The target is the GXGXG motif protein from Rosistilla.

Target sequence: MSDEAKSESLATIDISELDAGEVLERLRAVEMPETIDHDTPSIELRRARGGDNLLMGLDKPWRIDVRGTLGDYALAFNRLAHVRVRGSVGDGLGESMVSGAVRVHGNAGVGVGVAMTGGTLAVYGNAGDGCAAALRGGEVFVRGDVGHNAAHGALHGTLVIGGDAGMNLGEAMMDAMIFIRGRIGSLGQGVAELPLIPKDSVRLGLLLINAGIRGDAKDFRRIVPQRVFDEEQRRKGVIGHPSWR

Starting minibinder: MSEYVDEIFDSSKDLAEVVDKVKYLKDEKGVPKDEAMKIFVEVLEKIKKELGSKSELINKPFNAFMNNAHLIL

This is the structural model for those sequences.
């Protein structure tokens, strides 16, 4: 008996025996509509068994639904695709992602979203160390916990942490911002913690909706570069004119 | 060939620009695929070397891209 769903999939591909190159070949062979929008059915990939380097370098606006688990460097360098992974992934999820959207329902390993320049990356479970390190743009969401060194050296973009963070959160971060709900092991060098302000609360609420993450923005605090903290304190008169110290 | 490597390294600000320029060599200038892959790897090695005093967290991804250039190009 066929277990083929009667759902509206554009195609269904069993990838249990395919390597990374073969998966890309099968994806490129799918006849795509001339116009792809939110109503276009997904391509379903079944029986993903944790192989590494899967879905690397996607350069078309594919809509992909993955059933199972992926290994290391899943969706690295995604340029345009919209991908949902129903299981967990390994290290390096979405490394150097340029645009598109990636949602992982399970856990992810070390280096989620490292060096991303754009797009939206969401992990609904936990992520490991180095989440959003060297972030250059885009948004990274982790509903659960992250490990140590999150947002290390991030230049631009946003990291949202629904759970706890480890040590050195935001170390050497420049124009990026972190929103966090949970406990912080320690702050990194060059950052400070501030409460939300109305502008950030609205922005965070929109980001949570875009990521498909339910939650109340008011429960979050923000971690900002020290420069931003100092500027806000000066405007409030907390850090006075040097001649008055 | 080294001229392509130096030119792309000097003119690119991120990985996407490197990929686009190497693809241009392959697709528009007739550079064979295996030669384009070599150019890509050499450019990434130069970038990794420039970043080499930074954390392993940044350097490991460049190794993955170099080893999987055939998937990207």
């Amino acid at each position: 008996m066929s277990d083929e769903a009667k759902s509206e999939s554009l195609a269904t591909i069993d990838i249990s025996e395919l390597d990374a190159g073969e998966v890309l070949e099968r994806l490129r062979a799918v006849e795509m509509p001339e116009t792809i929008d939110h109503d276009t059915p997904s391509i379903e990939l079944r029986r993903a068994r944790g192989g590494d380097n899967l879905l690397m370098g996607l350069d078309k606006p594919w809509r992909i639904d993955v059933r199972g688990t992926l290994g290391d460097y899943a969706l690295a360098f995604n340029r345009l695709a919209h991908v949902r992974v129903r299981g967990s992934v390994g290290d390096g999820l979405g490394e150097s992602m340029v645009s598109g959207a990636v949602r992982v329902h399970g856990n992810a390993g070390v280096g989620v979203g490292v060096a991303m320049t754009g797009g939206t990356l969401a992990v609904y479970g936990n992520a490991g160390d180095g989440c959003a390190a060297a972030l250059r743009g885009g948004e990274v969401f982790v509903r659960g916990d992250v490990g140590h060194n999150a947002a290390h050296g991030a230049l631009h973009g946003t990291l949202v942490i629904g759970g706890d963070a480890g040590m050195n959160l935001g170390e050497a971060m420049m124009d990026a911002m972190i929103f966090i709900r949970g406990r912080i092991g320690s702050l990194g060098q060059g950052v400070a913690e501030l409460p939300l302000i109305p502008k950030d609360s609205v922005r965070l609420g929109l980001l949570l909706i875009n990521a498909g993450i339910r939650g109340d923005a008011k429960d979050f605090r923000r971690i900002v570069p020290q420069r931003v903290f100092d500027e806000e304190q000066r405007r409030k008169g907390v850090i006075g004119h040097p001649s008055w110290r | 060939m080294s001229e392509y490597v130096d030119e792309i390294f000097d003119s690119s600000k991120d990985l996407a620009e490197v990929v686009d320029k190497v693809k241009y060599l392959k697709d528009e200038k007739g550079v064979p695929k295996d030669e384009a892959m070599k150019i890509f790897v050499e450019v990434l090695e130069k970038i990794k070397k420039e970043l080499g005093s930074k954390s392993e967290l940044i350097n490991k991804p460049f190794n993955a891209f170099m080893n999987n250039a055939h998937l990207i190009l």

All structures and effects on binding here are a prediction model's estimates, presumably reasonable but never measured.

## Candidate 1

Problem: In binder helix 2, Ala16 rests on target Phe77 and Asp20 forms a salt bridge with target Arg79. Should I prioritize mutating alanine 16 to lysine and aspartate 20 to glutamine?

Solution: No; predicted binding falls sharply, and the starting design remains the parent. No reliable complex emerges. Crowding Phe77 or losing the charge pair could be responsible.

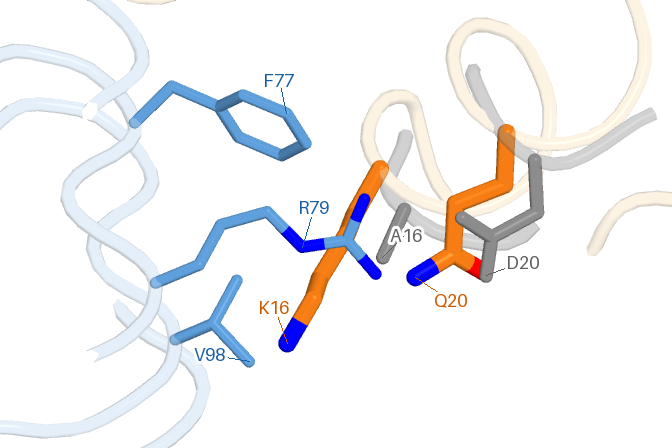
Alanine 16 to lysine and aspartate 20 to glutamine are overlaid on the parent's pose, with old side chains gray, new ones orange, and target Phe77, Arg79 and Val98 blue. Throughout, dashed lines are the polar contacts of just the one model drawn; the text goes by what most predictions agree on, which may be fewer bonds.

## Candidate 2

Problem: Binder Val19, in helix 2, also touches target Phe77. Does valine 19 to alanine weaken the interaction?

Solution: Yes, the predicted interaction weakens greatly. The binder's placement becomes uncertain, probably because a lone methyl group cannot cover the aromatic ring.

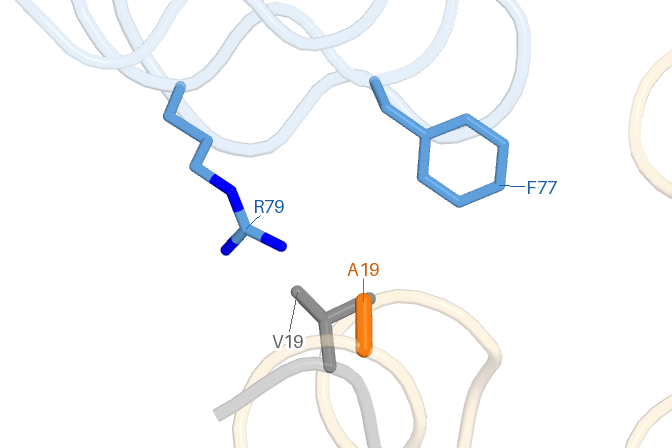
Valine 19 to alanine appears beside target Phe77 and Arg79.

## Candidate 3

Problem: Binder Asn68, in helix 4, lies against target Asn53 and Met56, hydrogen bonding to the former. Predict the effect of asparagine 68 to glutamine on complex formation.

Solution: It is predicted to be strongly disfavoured, with no dependable binding geometry. Glutamine keeps the amide, so its extra length is the likely difficulty.

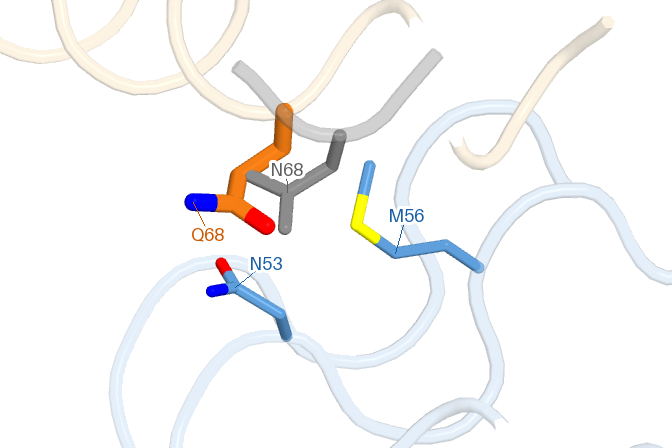
Asparagine 68 to glutamine is shown with target Asn53 and Met56.

## Candidate 4

Problem: The parent keeps Asn68 against target Asn53 and Met56. What does asparagine 68 to tyrosine do to affinity?

Solution: It lowers predicted affinity, though less severely than glutamine. The new contacts are uncertain, but both results suggest a site suited to a compact residue.

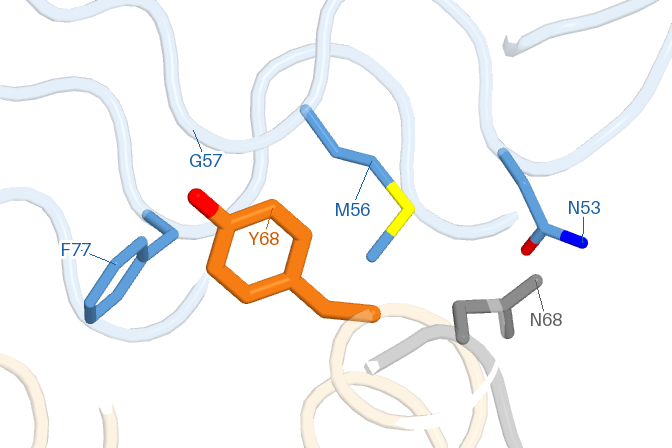
Asparagine 68 to tyrosine appears among target Asn53, Met56 and Phe77.

## Candidate 5

Problem: Binder Lys13, in a loop, grazes target Arg136, while Ile72 in helix 4 meets target Met56 and Phe77. Should I prioritize lysine 13 to arginine with isoleucine 72 to valine?

Solution: No; expected binding drops steeply, and the binder cannot be placed reliably. Valine may leave a hydrophobic gap, although this pair alone cannot assign blame.

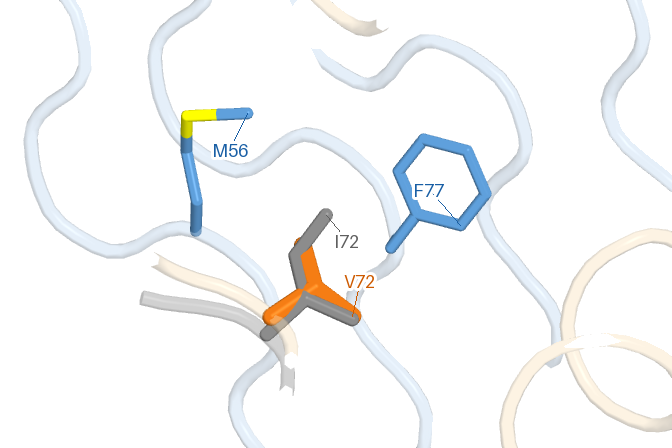
Isoleucine 72 to valine is drawn with target Met56 and Phe77.

## Candidate 6

Problem: In binder helix 4, Leu57 contacts target Gly130 and Lys60 brushes target Tyr73. Does leucine 57 to isoleucine with lysine 60 to leucine weaken the interaction?

Solution: No, the modelled interaction is essentially unaffected, and the parent stays. Ile57 skims target Ala133 and Asn149, and Leu60 skims target Ala115, apparently trading one set of marginal contacts for another.

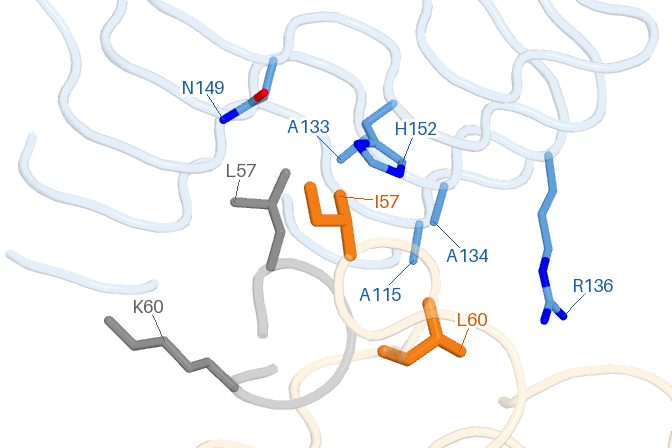
Leucine 57 to isoleucine and lysine 60 to leucine appear near target Ala115, Ala133 and Asn149, with the parent overlaid on the new pose.

## Candidate 7

Problem: Binder Val19 leans on target Phe77, and Ala64 in helix 4 on target Tyr73. Predict how valine 19 to lysine with alanine 64 to aspartate affects complex formation.

Solution: It is predicted to be heavily disfavoured, and no convincing arrangement remains. Both mutations put charges where nonpolar groups meet aromatic rings, where shedding water is probably costly.

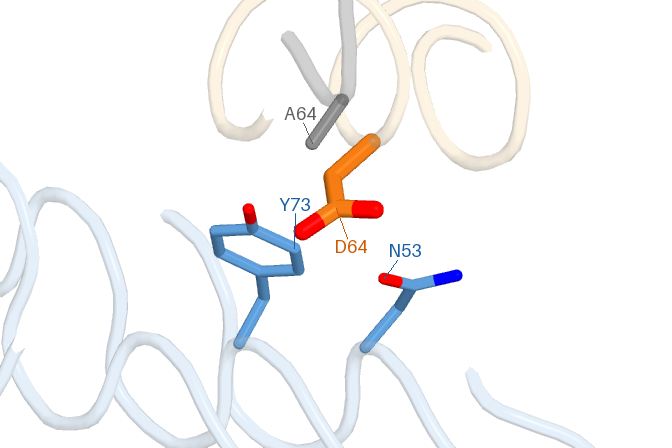
Alanine 64 to aspartate is overlaid on the parent's pose near target Asn53 and Tyr73.

## Candidate 8

Problem: In binder helix 4, Phe65 nestles among target Ala76, Phe77, Glu95 and Ser96, and Ile72 touches target Met56 and Phe77. What does phenylalanine 65 to lysine with isoleucine 72 to leucine do to affinity?

Solution: Nothing meaningful; predicted affinity holds steady, and neither mutation is kept. Lys65 still touches Phe77 and forms a salt bridge with Glu95, while Leu72 retains both partners. Binder Lys60 gains a salt bridge to target Asp72, but the binder loses its Ala16 contact with Phe77, Pro61 contact with Glu95 and Asn68 hydrogen bond. Gains and losses plausibly cancel.

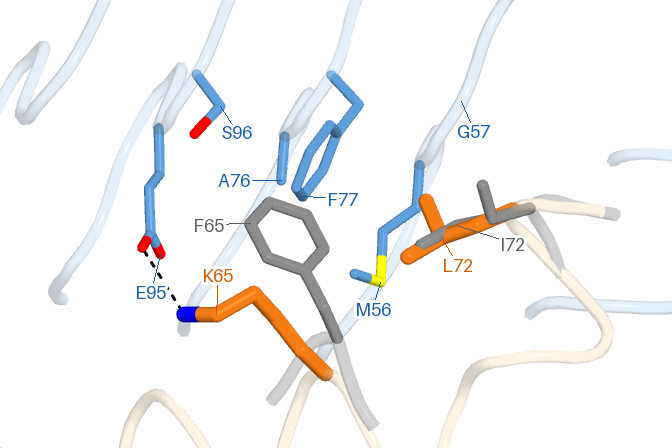
Phenylalanine 65 to lysine and isoleucine 72 to leucine appear with target Met56, Phe77 and Glu95.

## Candidate 9

Problem: In binder helix 4, Ala64 touches target Tyr73, and Leu71 sits against target Ala20, Leu24 and Met56. Should I prioritize alanine 64 to isoleucine with leucine 71 to phenylalanine?

Solution: No; computed binding falls greatly, leaving no trustworthy placement. Both replacements are hydrophobic but bulkier, and either may overfill its space.

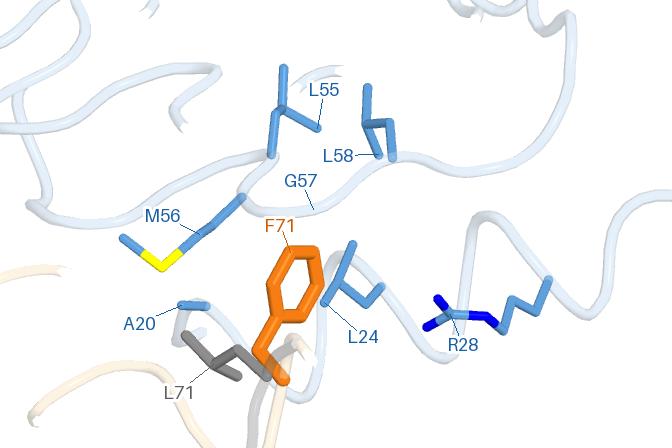
Leucine 71 to phenylalanine is overlaid on the parent's pose beside target Ala20, Leu24 and Met56.

## Candidate 10

Problem: Binder Ile72 spans target Met56 and Phe77. Does isoleucine 72 to valine alone weaken the interaction?

Solution: Yes, the predicted interaction is much weaker, and its geometry is unresolved. This mutation could therefore account for candidate 5. Since leucine is tolerated in candidate 8, hydrophobic reach seems more important than branching.

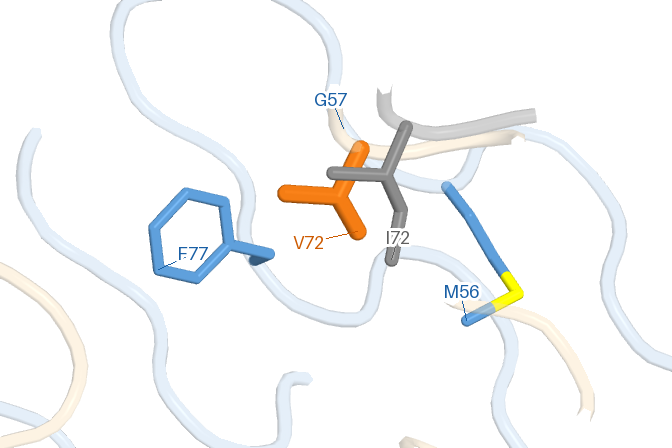
Isoleucine 72 to valine appears beside target Met56, Gly57 and Phe77.

## Candidate 11

Problem: Binder Lys60 lightly touches target Tyr73, and Phe65 contacts target Ala76, Phe77, Glu95 and Ser96. Predict how lysine 60 to glycine with phenylalanine 65 to tryptophan affects complex formation.

Solution: It is predicted to be strongly disfavoured, with no clear docking position. Glycine may loosen helix 4, or tryptophan may be too large.

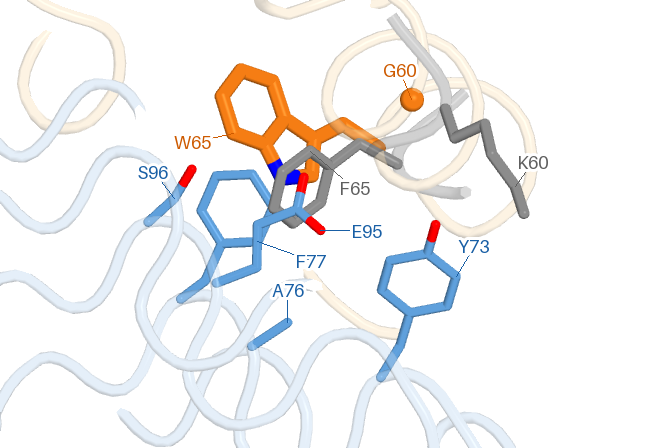
Lysine 60 to glycine and phenylalanine 65 to tryptophan are shown with target Tyr73, Phe77 and Glu95.

## Candidate 12

Problem: Binder Asn68 meets target Asn53 and Met56, and Ile72 meets target Met56 and Phe77. What does asparagine 68 to aspartate with isoleucine 72 to lysine do to affinity?

Solution: It lowers predicted affinity sharply. No contacts can be assigned reliably, but the nonpolar surface around Met56 probably accommodates one or both charges poorly.

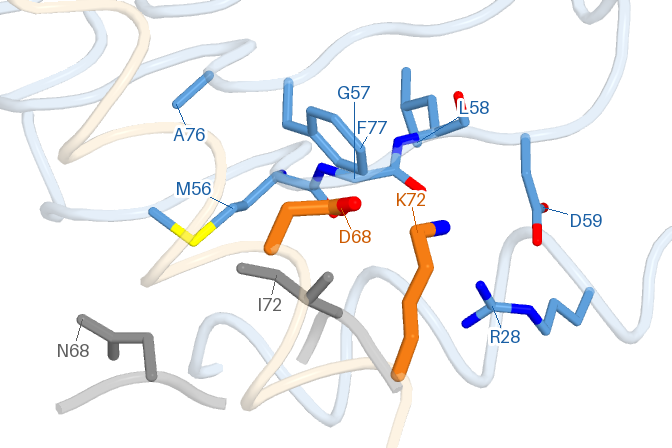
Asparagine 68 to aspartate and isoleucine 72 to lysine are overlaid on the parent's pose near target Met56, Asp59 and Phe77.

## Candidate 13

Problem: Binder Leu57, in helix 4, rests against target Gly130. Should I prioritize leucine 57 to asparagine?

Solution: Yes; predicted binding rises greatly, and this becomes the parent. Asn57 has no persistent target contact. However, binder Lys60 gains a salt bridge with target Asp72, and both Lys60 and Phe65 settle against target Tyr73. The binder's Ala16 contact with target Phe77, Pro61 contact with target Glu95 and Asn68 hydrogen bond disappear. Removing a hydrophobic side chain at 57, which isoleucine does not accomplish, may let the helix seat better.

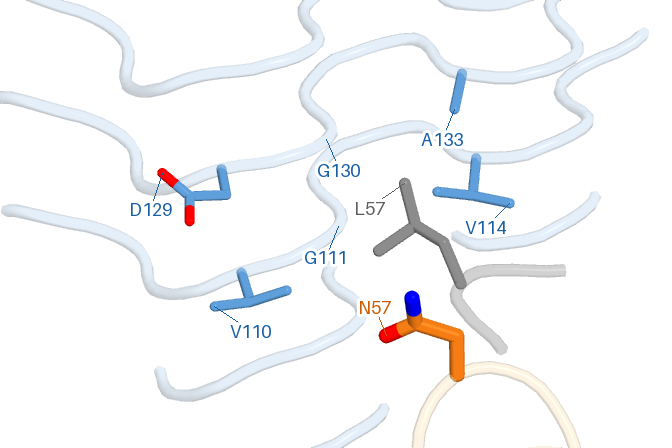
Leucine 57 to asparagine appears near target Val110, Gly130 and Ala133.

## Candidate 14

Problem: Binder Lys13 now makes a backbone hydrogen bond with target Arg136, and Asn68 still touches target Asn53 and Met56. Does lysine 13 to arginine with asparagine 68 to methionine weaken the interaction?

Solution: Yes, the modelled interaction weakens greatly, and the binder's position becomes doubtful. This fits a preference for a short residue at 68, though arginine may contribute.

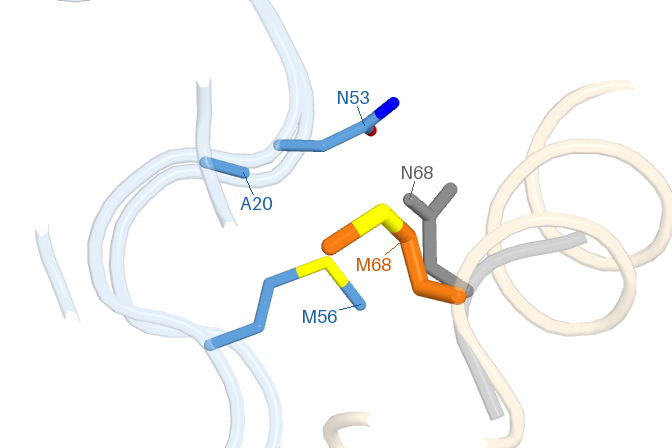
Asparagine 68 to methionine is drawn with target Ala20, Asn53 and Met56.

## Candidate 15

Problem: Neither binder Met37, in helix 3, nor Asn57 consistently touches the target. Predict how methionine 37 to glutamate with asparagine 57 to histidine affects complex formation.

Solution: It is predicted to be favoured, and both mutations enter the parent. Neither new residue holds a target contact, so the contacts do not explain the gain.

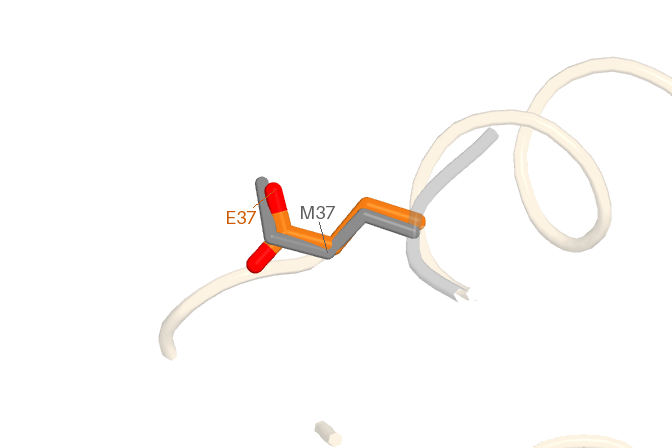
Methionine 37 to glutamate is shown with no target residue close enough to draw.

## Candidate 16

Problem: Binder Asp10, in helix 1, has no lasting target contact, while loop residue Asp14 lies against target Arg136 in a salt bridge. What does aspartate 10 to lysine with aspartate 14 to serine do to affinity?

Solution: It raises predicted affinity, and both mutations are kept. Ser14 touches Arg136 without the salt bridge, and Lys10 finds no regular target partner. The contacts offer no clear explanation; reduced negative charge or a better loop shape might help.

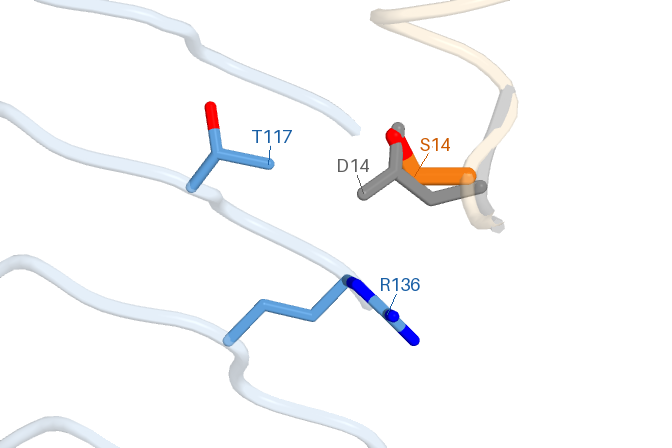
Aspartate 14 to serine appears beside target Thr117 and Arg136.

## What the target wants

Candidate 16 is the best design overall, with far better predicted binding than the start. It carries Lys10, Ser14, Glu37 and His57.

Final sequence: MSEYVDEIFKSSKSLAEVVDKVKYLKDEKGVPKDEAEKIFVEVLEKIKKELGSKSEHINKPFNAFMNNAHLIL

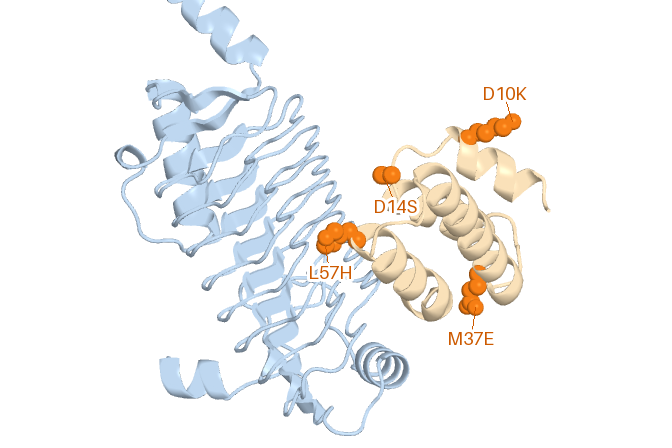
The final complex shows the target in pale blue and the binder in pale orange, with side chains that differ from the start as orange spheres.

The predictions favor closely fitted hydrophobic side chains over target Met56, Tyr73 and Phe77. Binder Leu15 and Val19 cover Phe77, Pro61 and Ala64 meet Tyr73, and Phe65 reaches all three. Binder Ile72 spans Met56 and Phe77, while Leu71 meets target Ala20, Leu24 and Met56. Lysine at 65 with leucine at 72 is tolerated in the starting design. Compact asparagine is preferred at 68, even though its hydrogen bond appears dispensable.

Around this core, the predictions favor complementary charges: binder Asp20 with target Arg79, binder Lys23 with target Asp59, and binder Lys60 with target Asp72 and Asp91. Binder Lys13 and Ser14 hold target Arg136 without a salt bridge, and position 57 does best with a polar residue free of the target.

They argue against shortening binder Val19 or Ile72 and against enlarging Asn68. Less certainly, because the evidence comes from paired mutations, they discourage charges at 19, 64, 68 and 72, and extra bulk at 64, 65 and 71.